Designing a nanobody against a putative restriction endonuclease

The target is a Bacteroidota protein annotated as containing a putative restriction endonuclease domain, and the sequence here may be just one domain of it.

Target sequence: MKAIEQVPKTALDVFRLLPEGTLCEVIDNVLYMSPAPKYMHQNLLFLLAKRIDNYLEQTAKGQVIISPFDVYFENLLSAVQPDLLVLLNESKDILKNDGYIHGAPDLVIEVLSADKKRDTVQKKNLYEKAGVKEYFVVEPETREMTAWVLTDGTYQLQYTQVGLFKSALLSFEFEF

Starting nanobody (VHH): EVQLVESGGGLVQAGGSLRLSCVASGITVENSALAWYRQPPGNERDWVATIVFEYELYADSVKGRFTVSRDNAKNTLYLQMNSLEPEDTATYYCWDFNNQIWGQGTLVTVSS

Modelled complex:
């Protein structure tokens, strides 16, 4: 029980007052409702999470976390709920005592929804500024995936391909 | 252009009630994160209430006395103020978190 006597002035302040698990995000101080995802979205998300988590468990490199789960970039007035994120062991310090991540996960995958501009423009720019090392977006119907790698503060397009996950960071790839 | 226009302020006796309105244009109140703030004479702006999605949030000082709501057909945000106290005397402002725009304010004076 804290923060309630805090005067909320930003969209991020409002987000903190909402019940835990509320499906919404704040991108550059703009609050967005996140509709409940549809079957194809969730089916693909689970497939990707399963394949990646199995690899990370076998290699003891880190873990997968899936939405809803809050990731805060306070310096960017943002809080997001990535569909899938990877937290490598060396990055565990960003998982804080409140049970959420504050800072950049190592890798993020967004499964595209009806608002593709949020995922392909707004969140891409946010993750680039925040320092997320690898970013993927995937269309759930076609399985077309686009991948970027952060190089010197700027995302560099690596590929666009149907049914391929390929991560230099994880040294892991698979077709799906 | 986003605009917020408050109305409904006035002089009211302690224990009375008043309803403030904030008419919006350039946004849809149904899809917006909106709030009421107030500025007592000679003081800073204080948060009063927020409405976002299905949630209503209140400052402790107004819980149980004030209700925020909206009428989507009229694109209007409301603040129903009951059991008013002299300490509620302030200029009341409507705020849009996403566009960071204030309304012009409406004065509420609560006399003892």
């Amino acid at each position: 029980m804290k923060a309630i006597e805090q005067v909320p002035k930003t969209a991020l302040d409002v987000f903190r007052l909402l019940p835990e698990g509320t499906l919404c995000e704040v991108i550059d101080n703009v609050l967005y409702m996140s509709p409940a995802p549809k079957y194809m979205h969730q089916n693909l998300l689970f497939l990707l999470a399963k394949r990646i988590d199995n690899y990370l468990e076998q290699t003891a490199k880190g873990q997968v976390i899936i939405s809803p789960f809050d990731v805060y970039f306070e310096n960017l007035l943002s809080a997001v709920q990535p569909d899938l994120l990877v937290l490598l062991n060396e990055s565990k310090d960003i998982l804080k005592n409140d049970g959420y991540i504050h800072g950049a996960p190592d890798l993020v995958i967004e499964v595209l929804s009806a608002d593709k501009k949020r995922d392909t423009v707004q969140k891409k720019n946010l993750y680039e500024k925040a320092g997320v090392k690898e970013y993927f977006v995937v269309e759930p119907e076609t399985r077309e995936m686009t991948a970027w790698v952060l190089t010197d503060g700027t995302y560099q397009l690596q590929y666009t391909q149907v049914g391929l996950f390929k991560s230099a960071l994880l040294s892991f790839e698979f077709e799906f | 252009e986003v605009q917020l226009v408050e109305s409904g302020g006035g002089l009211v006796q302690a224990g009375g009630s008043l309803r403030l309105s904030c008419v919006a244009s350039g946004i849809t109140v149904e899809n917006s994160a909106l709030a009421w703030y107030r500025q007592p004479p000679g003081n800073e702006r204080d948060w009063v209430a927020t409405i976002v999605f299905e949630y209503e949030l209140y400052a402790d000082s107004v819980k149980g006395r004030f209700t925020v709501s909206r009428d989507n057909a009229k694109n209007t945000l409301y603040l129903q103020m009951n059991s008013l106290e002299p300490e509620d005397t302030a200029t009341y402002y409507c705020w849009d978190f996403n566009n960071q725009i204030w309304g012009q304010g409406t004065l509420v004076t609560v006399s003892s």

The binding site lies near the target's N-terminus. It takes in a loop from V7 to T10, a helix bearing A11, V14 and L17, loop residues L18, P19, T22 and N29, and a strand bearing V30, L31 and M33. Numbering runs sequentially along each chain and follows no antibody scheme. Nothing was measured: all structures and effects on binding are a model's predictions. Every swap is in the nanobody, and each variant is built on and compared with the best design so far.

1. What does W95Q do in CDR3? Predicted affinity falls, and the starting design stays. The binder's W95 only grazes the target's K9, so its contacts explain little of the loss, and the glutamine variant cannot be placed reliably on the target. The large indole ring may support neighbouring binder side chains in a way that a slimmer, polar amide cannot.

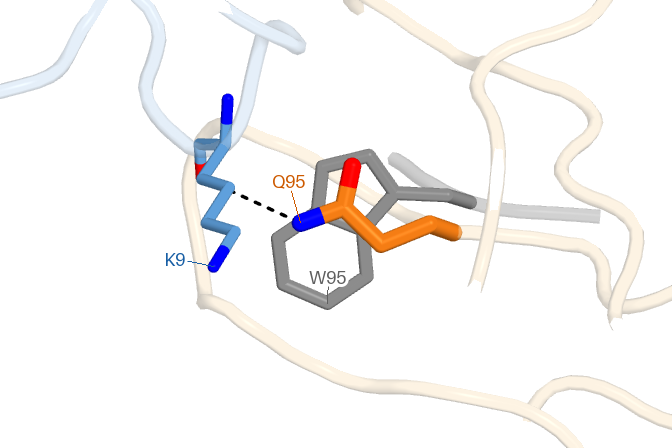
W95Q beside the target's K9, with the old side chain in gray, the new one in orange and target residues in blue. Here and below, any dashes link polar atoms that lie close in one sampled model; the text goes by what most predictions agree on, which may be fewer bonds.

2. How does F53L+F97W fare? Computed binding goes down, so neither swap is kept. In CDR2, F53 lies against the target's C24, L31 and M33, while F97 in CDR3 covers target residues P8 to A11 and V14. The variant has no dependable binding geometry. Leucine offers less surface and tryptophan needs more room, so either could spoil the fit.

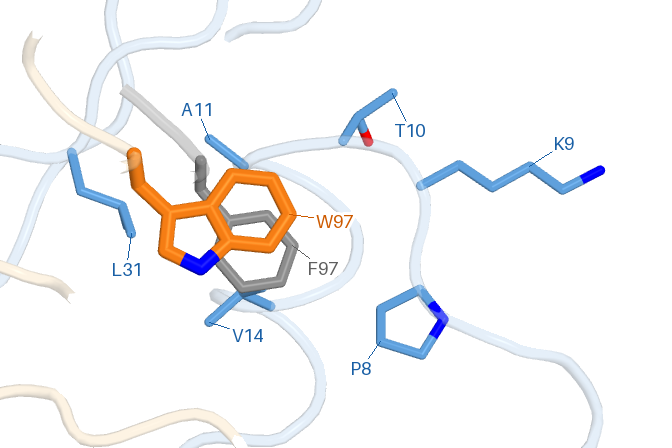
F97W with the target's P8, K9, T10, A11, V14 and L31.

3. What about F97W+N98R, on adjacent CDR3 positions? The pair is expected to reduce affinity and is dropped. The binder's N98 touches the target's V30 and L31 and hydrogen-bonds to the L31 backbone. A long, charged arginine may suit that nonpolar strand poorly, but the variant's placement is uncertain, and the bulkier ring at 97 could equally be responsible.

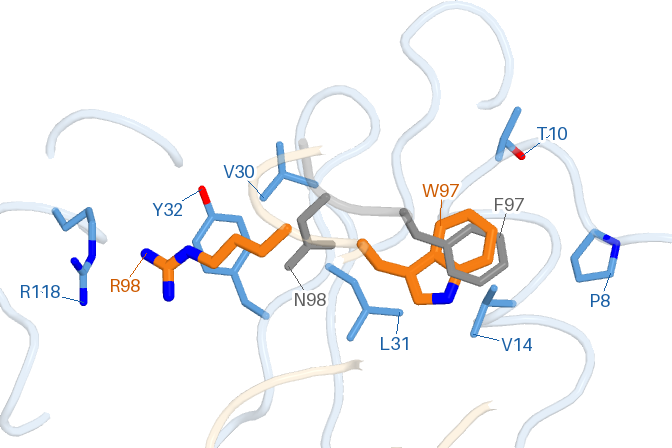
F97W+N98R with target residues including P8, V14, V30, L31 and R118.

4. How does CDR2 respond to V52G+Y55W? Predicted affinity falls sharply, leaving the starting design in place. The binder's V52 sits among the target's V14, L18 and L31, and its Y55 rests on the target's L18, P19 and T22. No trustworthy complex emerges for the variant. Glycine could leave a hydrophobic gap and loosen the loop, while tryptophan could crowd its site; their effects cannot be separated.

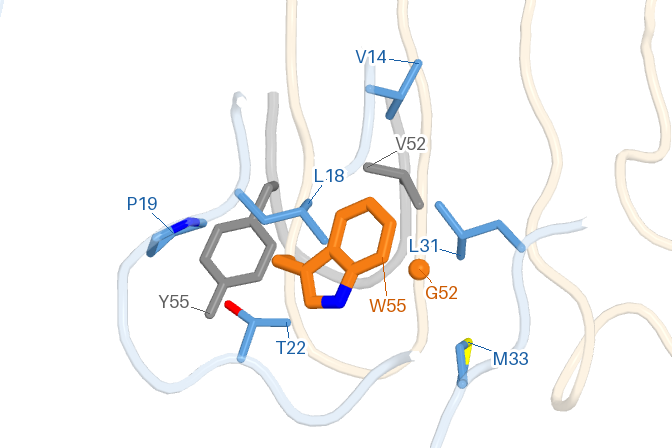
V52G+Y55W with the target's V14, L18, P19, T22, L31 and M33.

5. What follows from F97A+Q100S in CDR3? Computed binding goes down, and both swaps are discarded. Alanine removes the ring that covers the target's P8 to A11 and V14, and serine may be too short for the hydrogen bond that the binder's Q100 makes with the target's N29. Either loss is a plausible cause, though the model cannot say with confidence where this variant sits.

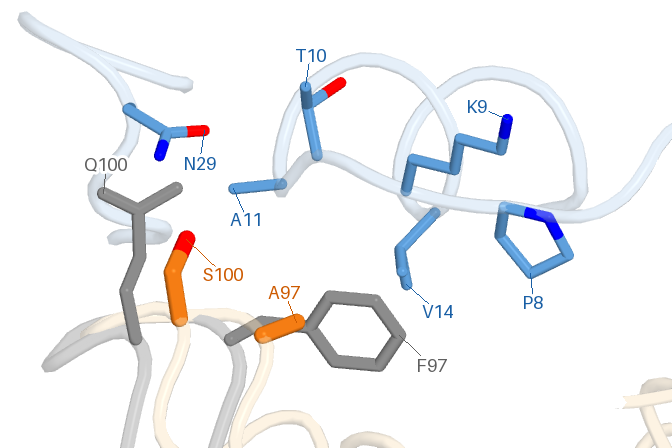
F97A+Q100S with the target's P8, K9, T10, A11, V14 and N29.

6. What is the effect of F53Q+N98Y? Predicted affinity rises, and this becomes the best design so far. Like the asparagine it replaces, Y98 touches the target's V30 and L31 and hydrogen-bonds to the L31 backbone. It also reaches the target's A11 and N29, bonding to N29 through its own backbone. In CDR2, Q53 keeps the target's M33 but gives up C24 and L31, and the binder's Y55 now meets M33 too. Tyrosine's broad ring and polar tip seem suited to a spot with both nonpolar side chains and exposed backbone, but the gain belongs to the pair.

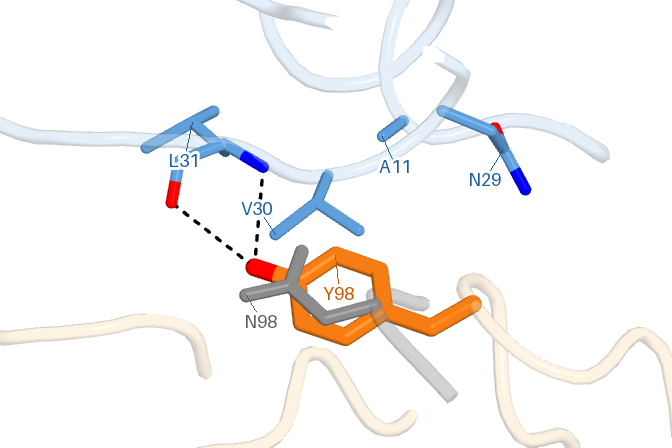
N98Y with the target's A11, N29, V30 and L31.

7. Where does T50S+Y98A lead? Computed binding drops steeply, and the design from variant 6 stands. In CDR2, T50 touches the target's V14, and serine lacks its methyl group. Alanine at 98 removes the ring lying between the target's A11 and its N29 to L31 stretch. The variant finds no convincing position. The lost ring is the larger chemical change, but the serine may contribute.

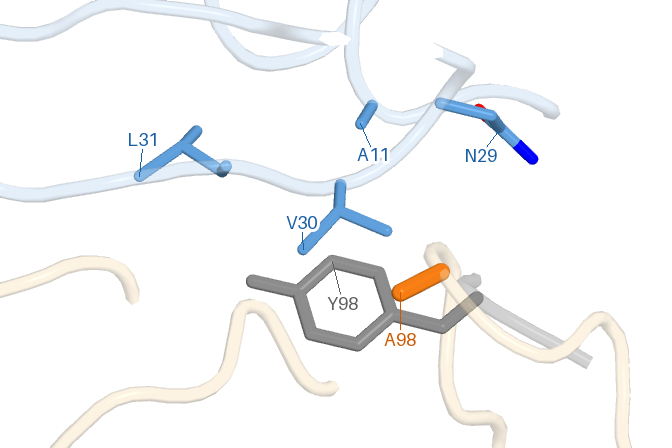
Y98A with the target's A11, N29, V30 and L31.

8. What happens with Y98F alone? The swap is expected to reduce affinity, so tyrosine stays. The nanobody adopts a different pose, with F98 against the target's L18, L31 and M33. Position 98 no longer touches the target's A11, N29 or V30, and its hydrogen bonds are gone. Since only a hydroxyl is removed, that group probably helps locate the ring, which otherwise settles on a more hydrophobic patch.

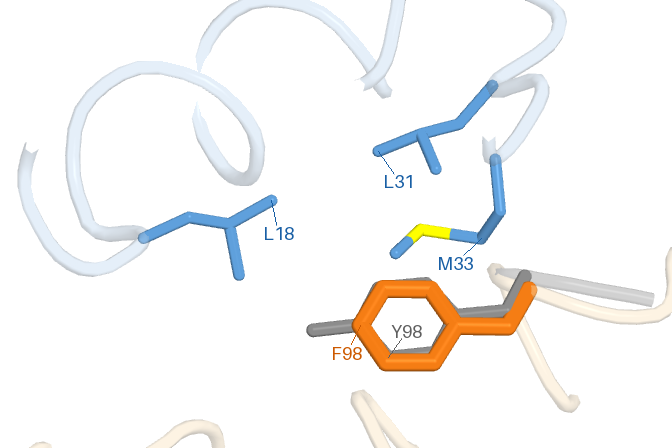
Y98F with the target's L18, L31 and M33, the old binder laid onto the new pose.

9. What does L57Y do in CDR2? Predicted affinity falls a long way, and leucine is retained. L57 meets the target's L17 in a simple leucine-to-leucine contact on the helix. With tyrosine, the model gives no reliable arrangement of the complex. The spot may need leucine's compact, branched shape, which a long, flat ring cannot imitate.

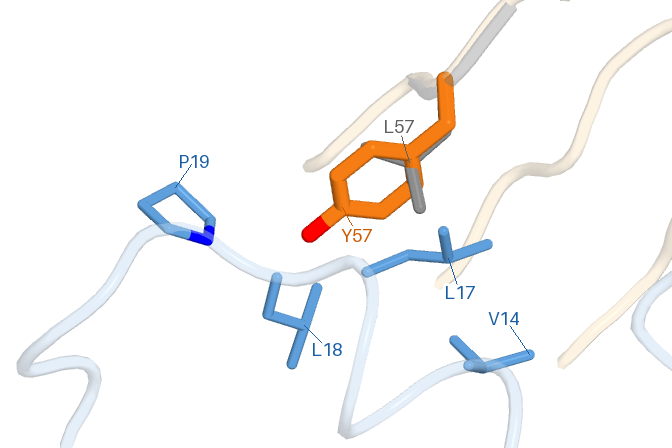
L57Y with the target's V14, L17, L18 and P19, the variant laid onto the earlier design's pose.

10. How does L57D+F97L compare? Computed binding goes down heavily, and the pair is set aside. Aspartate brings a charge to the position facing the target's nonpolar L17. Leucine replaces F97, which in the best design so far lies over the target's P8, K9, T10 and V14 and hydrogen-bonds through its own backbone to the target's N29. The variant's pose is unresolved, and either the charge or the missing ring could account for the loss.

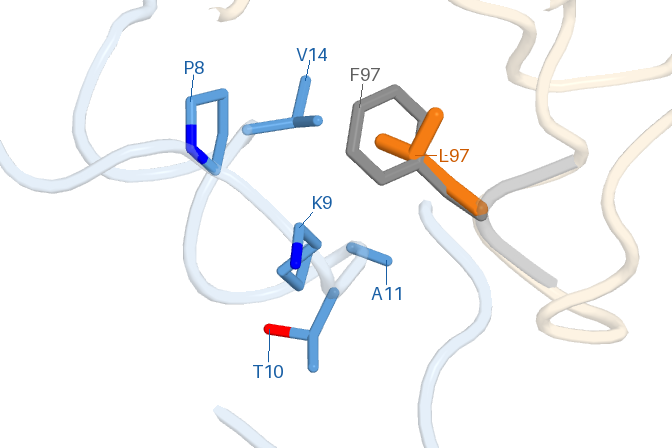
F97L with the target's P8, K9, T10, A11 and V14, the variant laid onto the earlier design's pose.

11. And L57M+F97W, at the same positions? This is expected to reduce affinity greatly, so variant 6 remains the reference. Both swaps preserve hydrophobic character, facing the target's L17 in one case and its P8 to T10 loop and V14 in the other, yet no credible complex results. Shape probably matters at one or both sites. F97W has lost with each partner swap but has not been tested by itself.

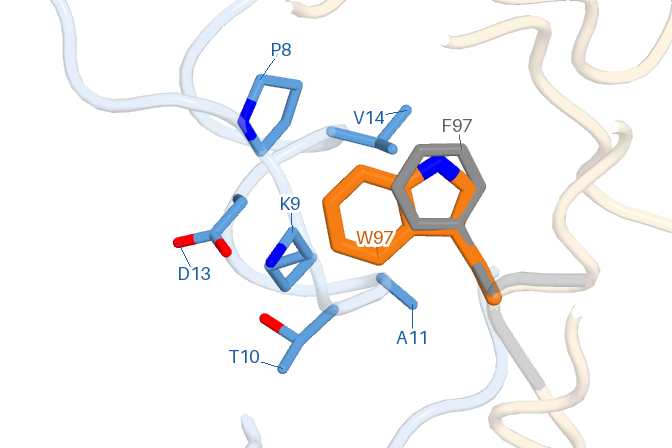
F97W with the target's P8, K9, T10, A11, D13 and V14, the variant laid onto the earlier design's pose.

12. What comes of Y55H in CDR2? Predicted affinity falls markedly, and the swap is rejected. The binder's Y55 spans the target's L18, P19, T22 and M33, whereas the histidine variant cannot be positioned with confidence. Its shorter ring may fail to reproduce tyrosine's particular combination of reach, nonpolar surface and polar tip.

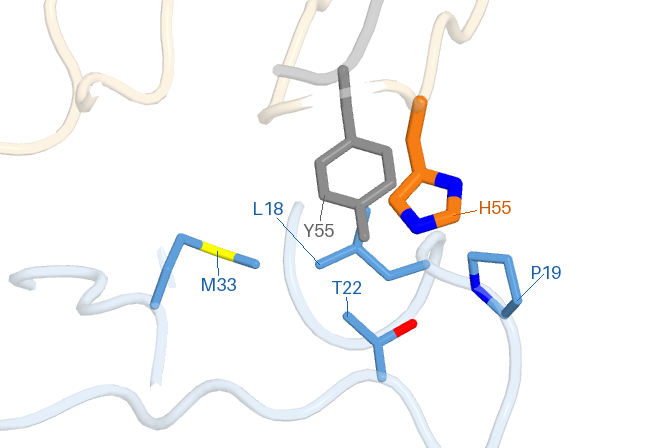
Y55H with the target's L18, P19, T22 and M33.

13. What does Y55F do at that position? Computed binding goes far down, so Y55 stays. Phenylalanine keeps the ring that lies on the target's L18, P19, T22 and M33, yet the binding geometry becomes uncertain. Together with the histidine result, this suggests that the hydroxyl matters. The contacts do not explain why, since Y55 shows no hydrogen bond to the target.

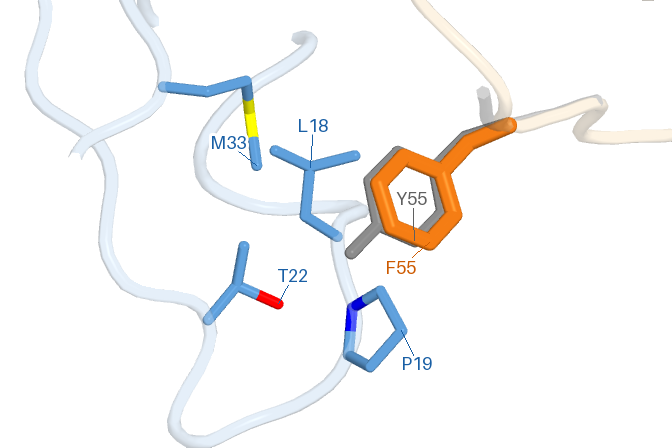
Y55F with the target's L18, P19, T22 and M33, the variant laid onto the earlier design's pose.

14. What is the effect of A33L in CDR1? The swap is expected to enhance affinity and joins F53Q+N98Y in the best design so far. The binder's A33 makes no consistent contact, but L33 reaches A11 and V14 on the target's helix, probably filling spare space with hydrophobic surface. There are trade-offs: the binder's T50 leaves the target's V14, and Y98 loses its packing against the target's L31 and its backbone hydrogen bond to N29.

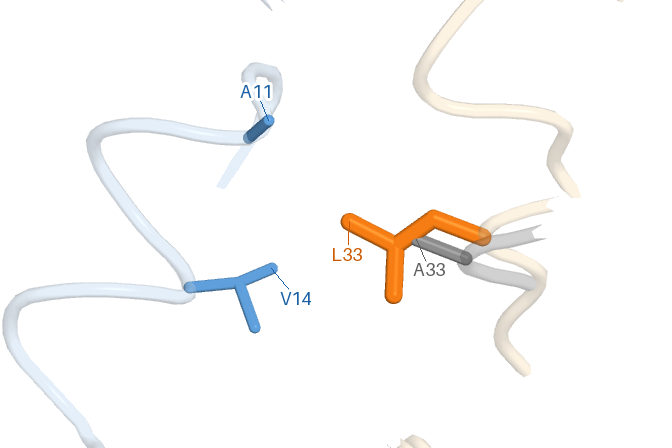
A33L with the target's A11 and V14.

15. How does F97E fare in CDR3? Predicted affinity falls steeply, and phenylalanine is kept. F97 covers the target's P8, K9, T10 and V14, with a backbone hydrogen bond to the target's N29. Glutamate might in principle pair with K9, but the variant has no well-defined pose. As with the other replacements at 97, the likely problem is losing a nonpolar ring of fitting size, here compounded by a charge.

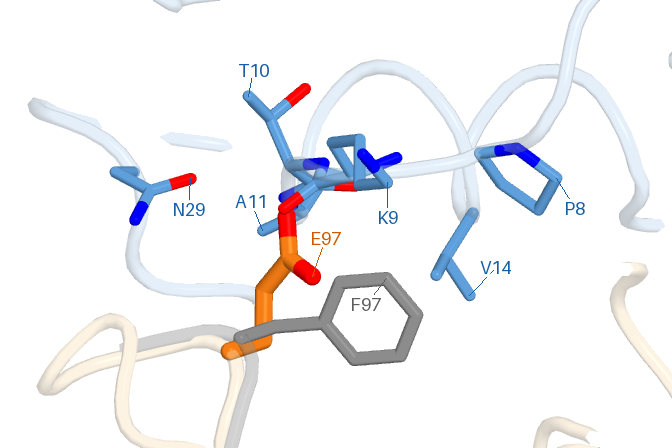
F97E with the target's P8, K9, T10, A11, V14 and N29, the variant laid onto the earlier design's pose.

The best design overall is variant 14, carrying A33L+F53Q+N98Y. Its predicted binding is far better than the starting nanobody's, and its modelled interface is moderately confident.

Final sequence: EVQLVESGGGLVQAGGSLRLSCVASGITVENSLLAWYRQPPGNERDWVATIVQEYELYADSVKGRFTVSRDNAKNTLYLQMNSLEPEDTATYYCWDFYNQIWGQGTLVTVSS

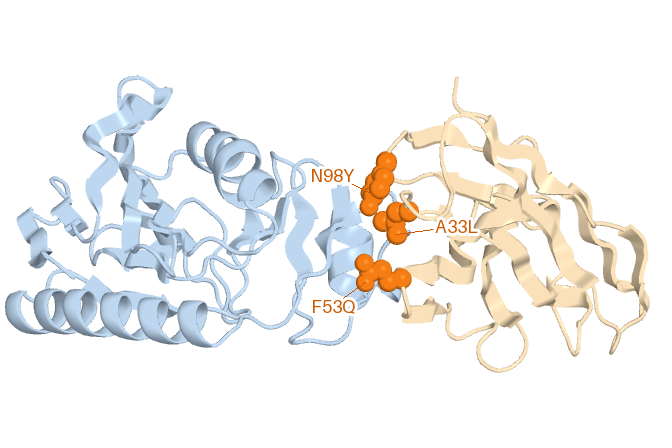
The whole final complex, with the target in pale blue, the binder in pale orange and side chains that differ from the start as orange spheres.

For this target, the predictions favor closely fitted nonpolar side chains along the helix and its flanking loops. That means leucine at binder position 33 against the target's A11 and V14, leucine at 57 against L17, and phenylalanine at 97 over P8 to T10 and V14. They favor tyrosine at 55, across the target's L18, P19, T22 and M33, and at 98, where it touches A11, N29 and V30 and hydrogen-bonds to the L31 backbone.

Around these, the binder's V52 and Q53 meet the target's L31 and M33 respectively, though neither position was varied alone. The binder's W95 and Q100 hydrogen-bond to the target's K9 backbone in the final model. Framework residues Y37 and W47, never varied, engage the target's V7, P8 and L17.

The predictions argue against removing either tyrosine hydroxyl, or placing histidine at 55, tyrosine at 57, glutamine at 95 or glutamate at 97. Paired swaps give less specific warnings against trimming contact residues to glycine or alanine, enlarging rings to tryptophan, and putting charges against the target's nonpolar patches.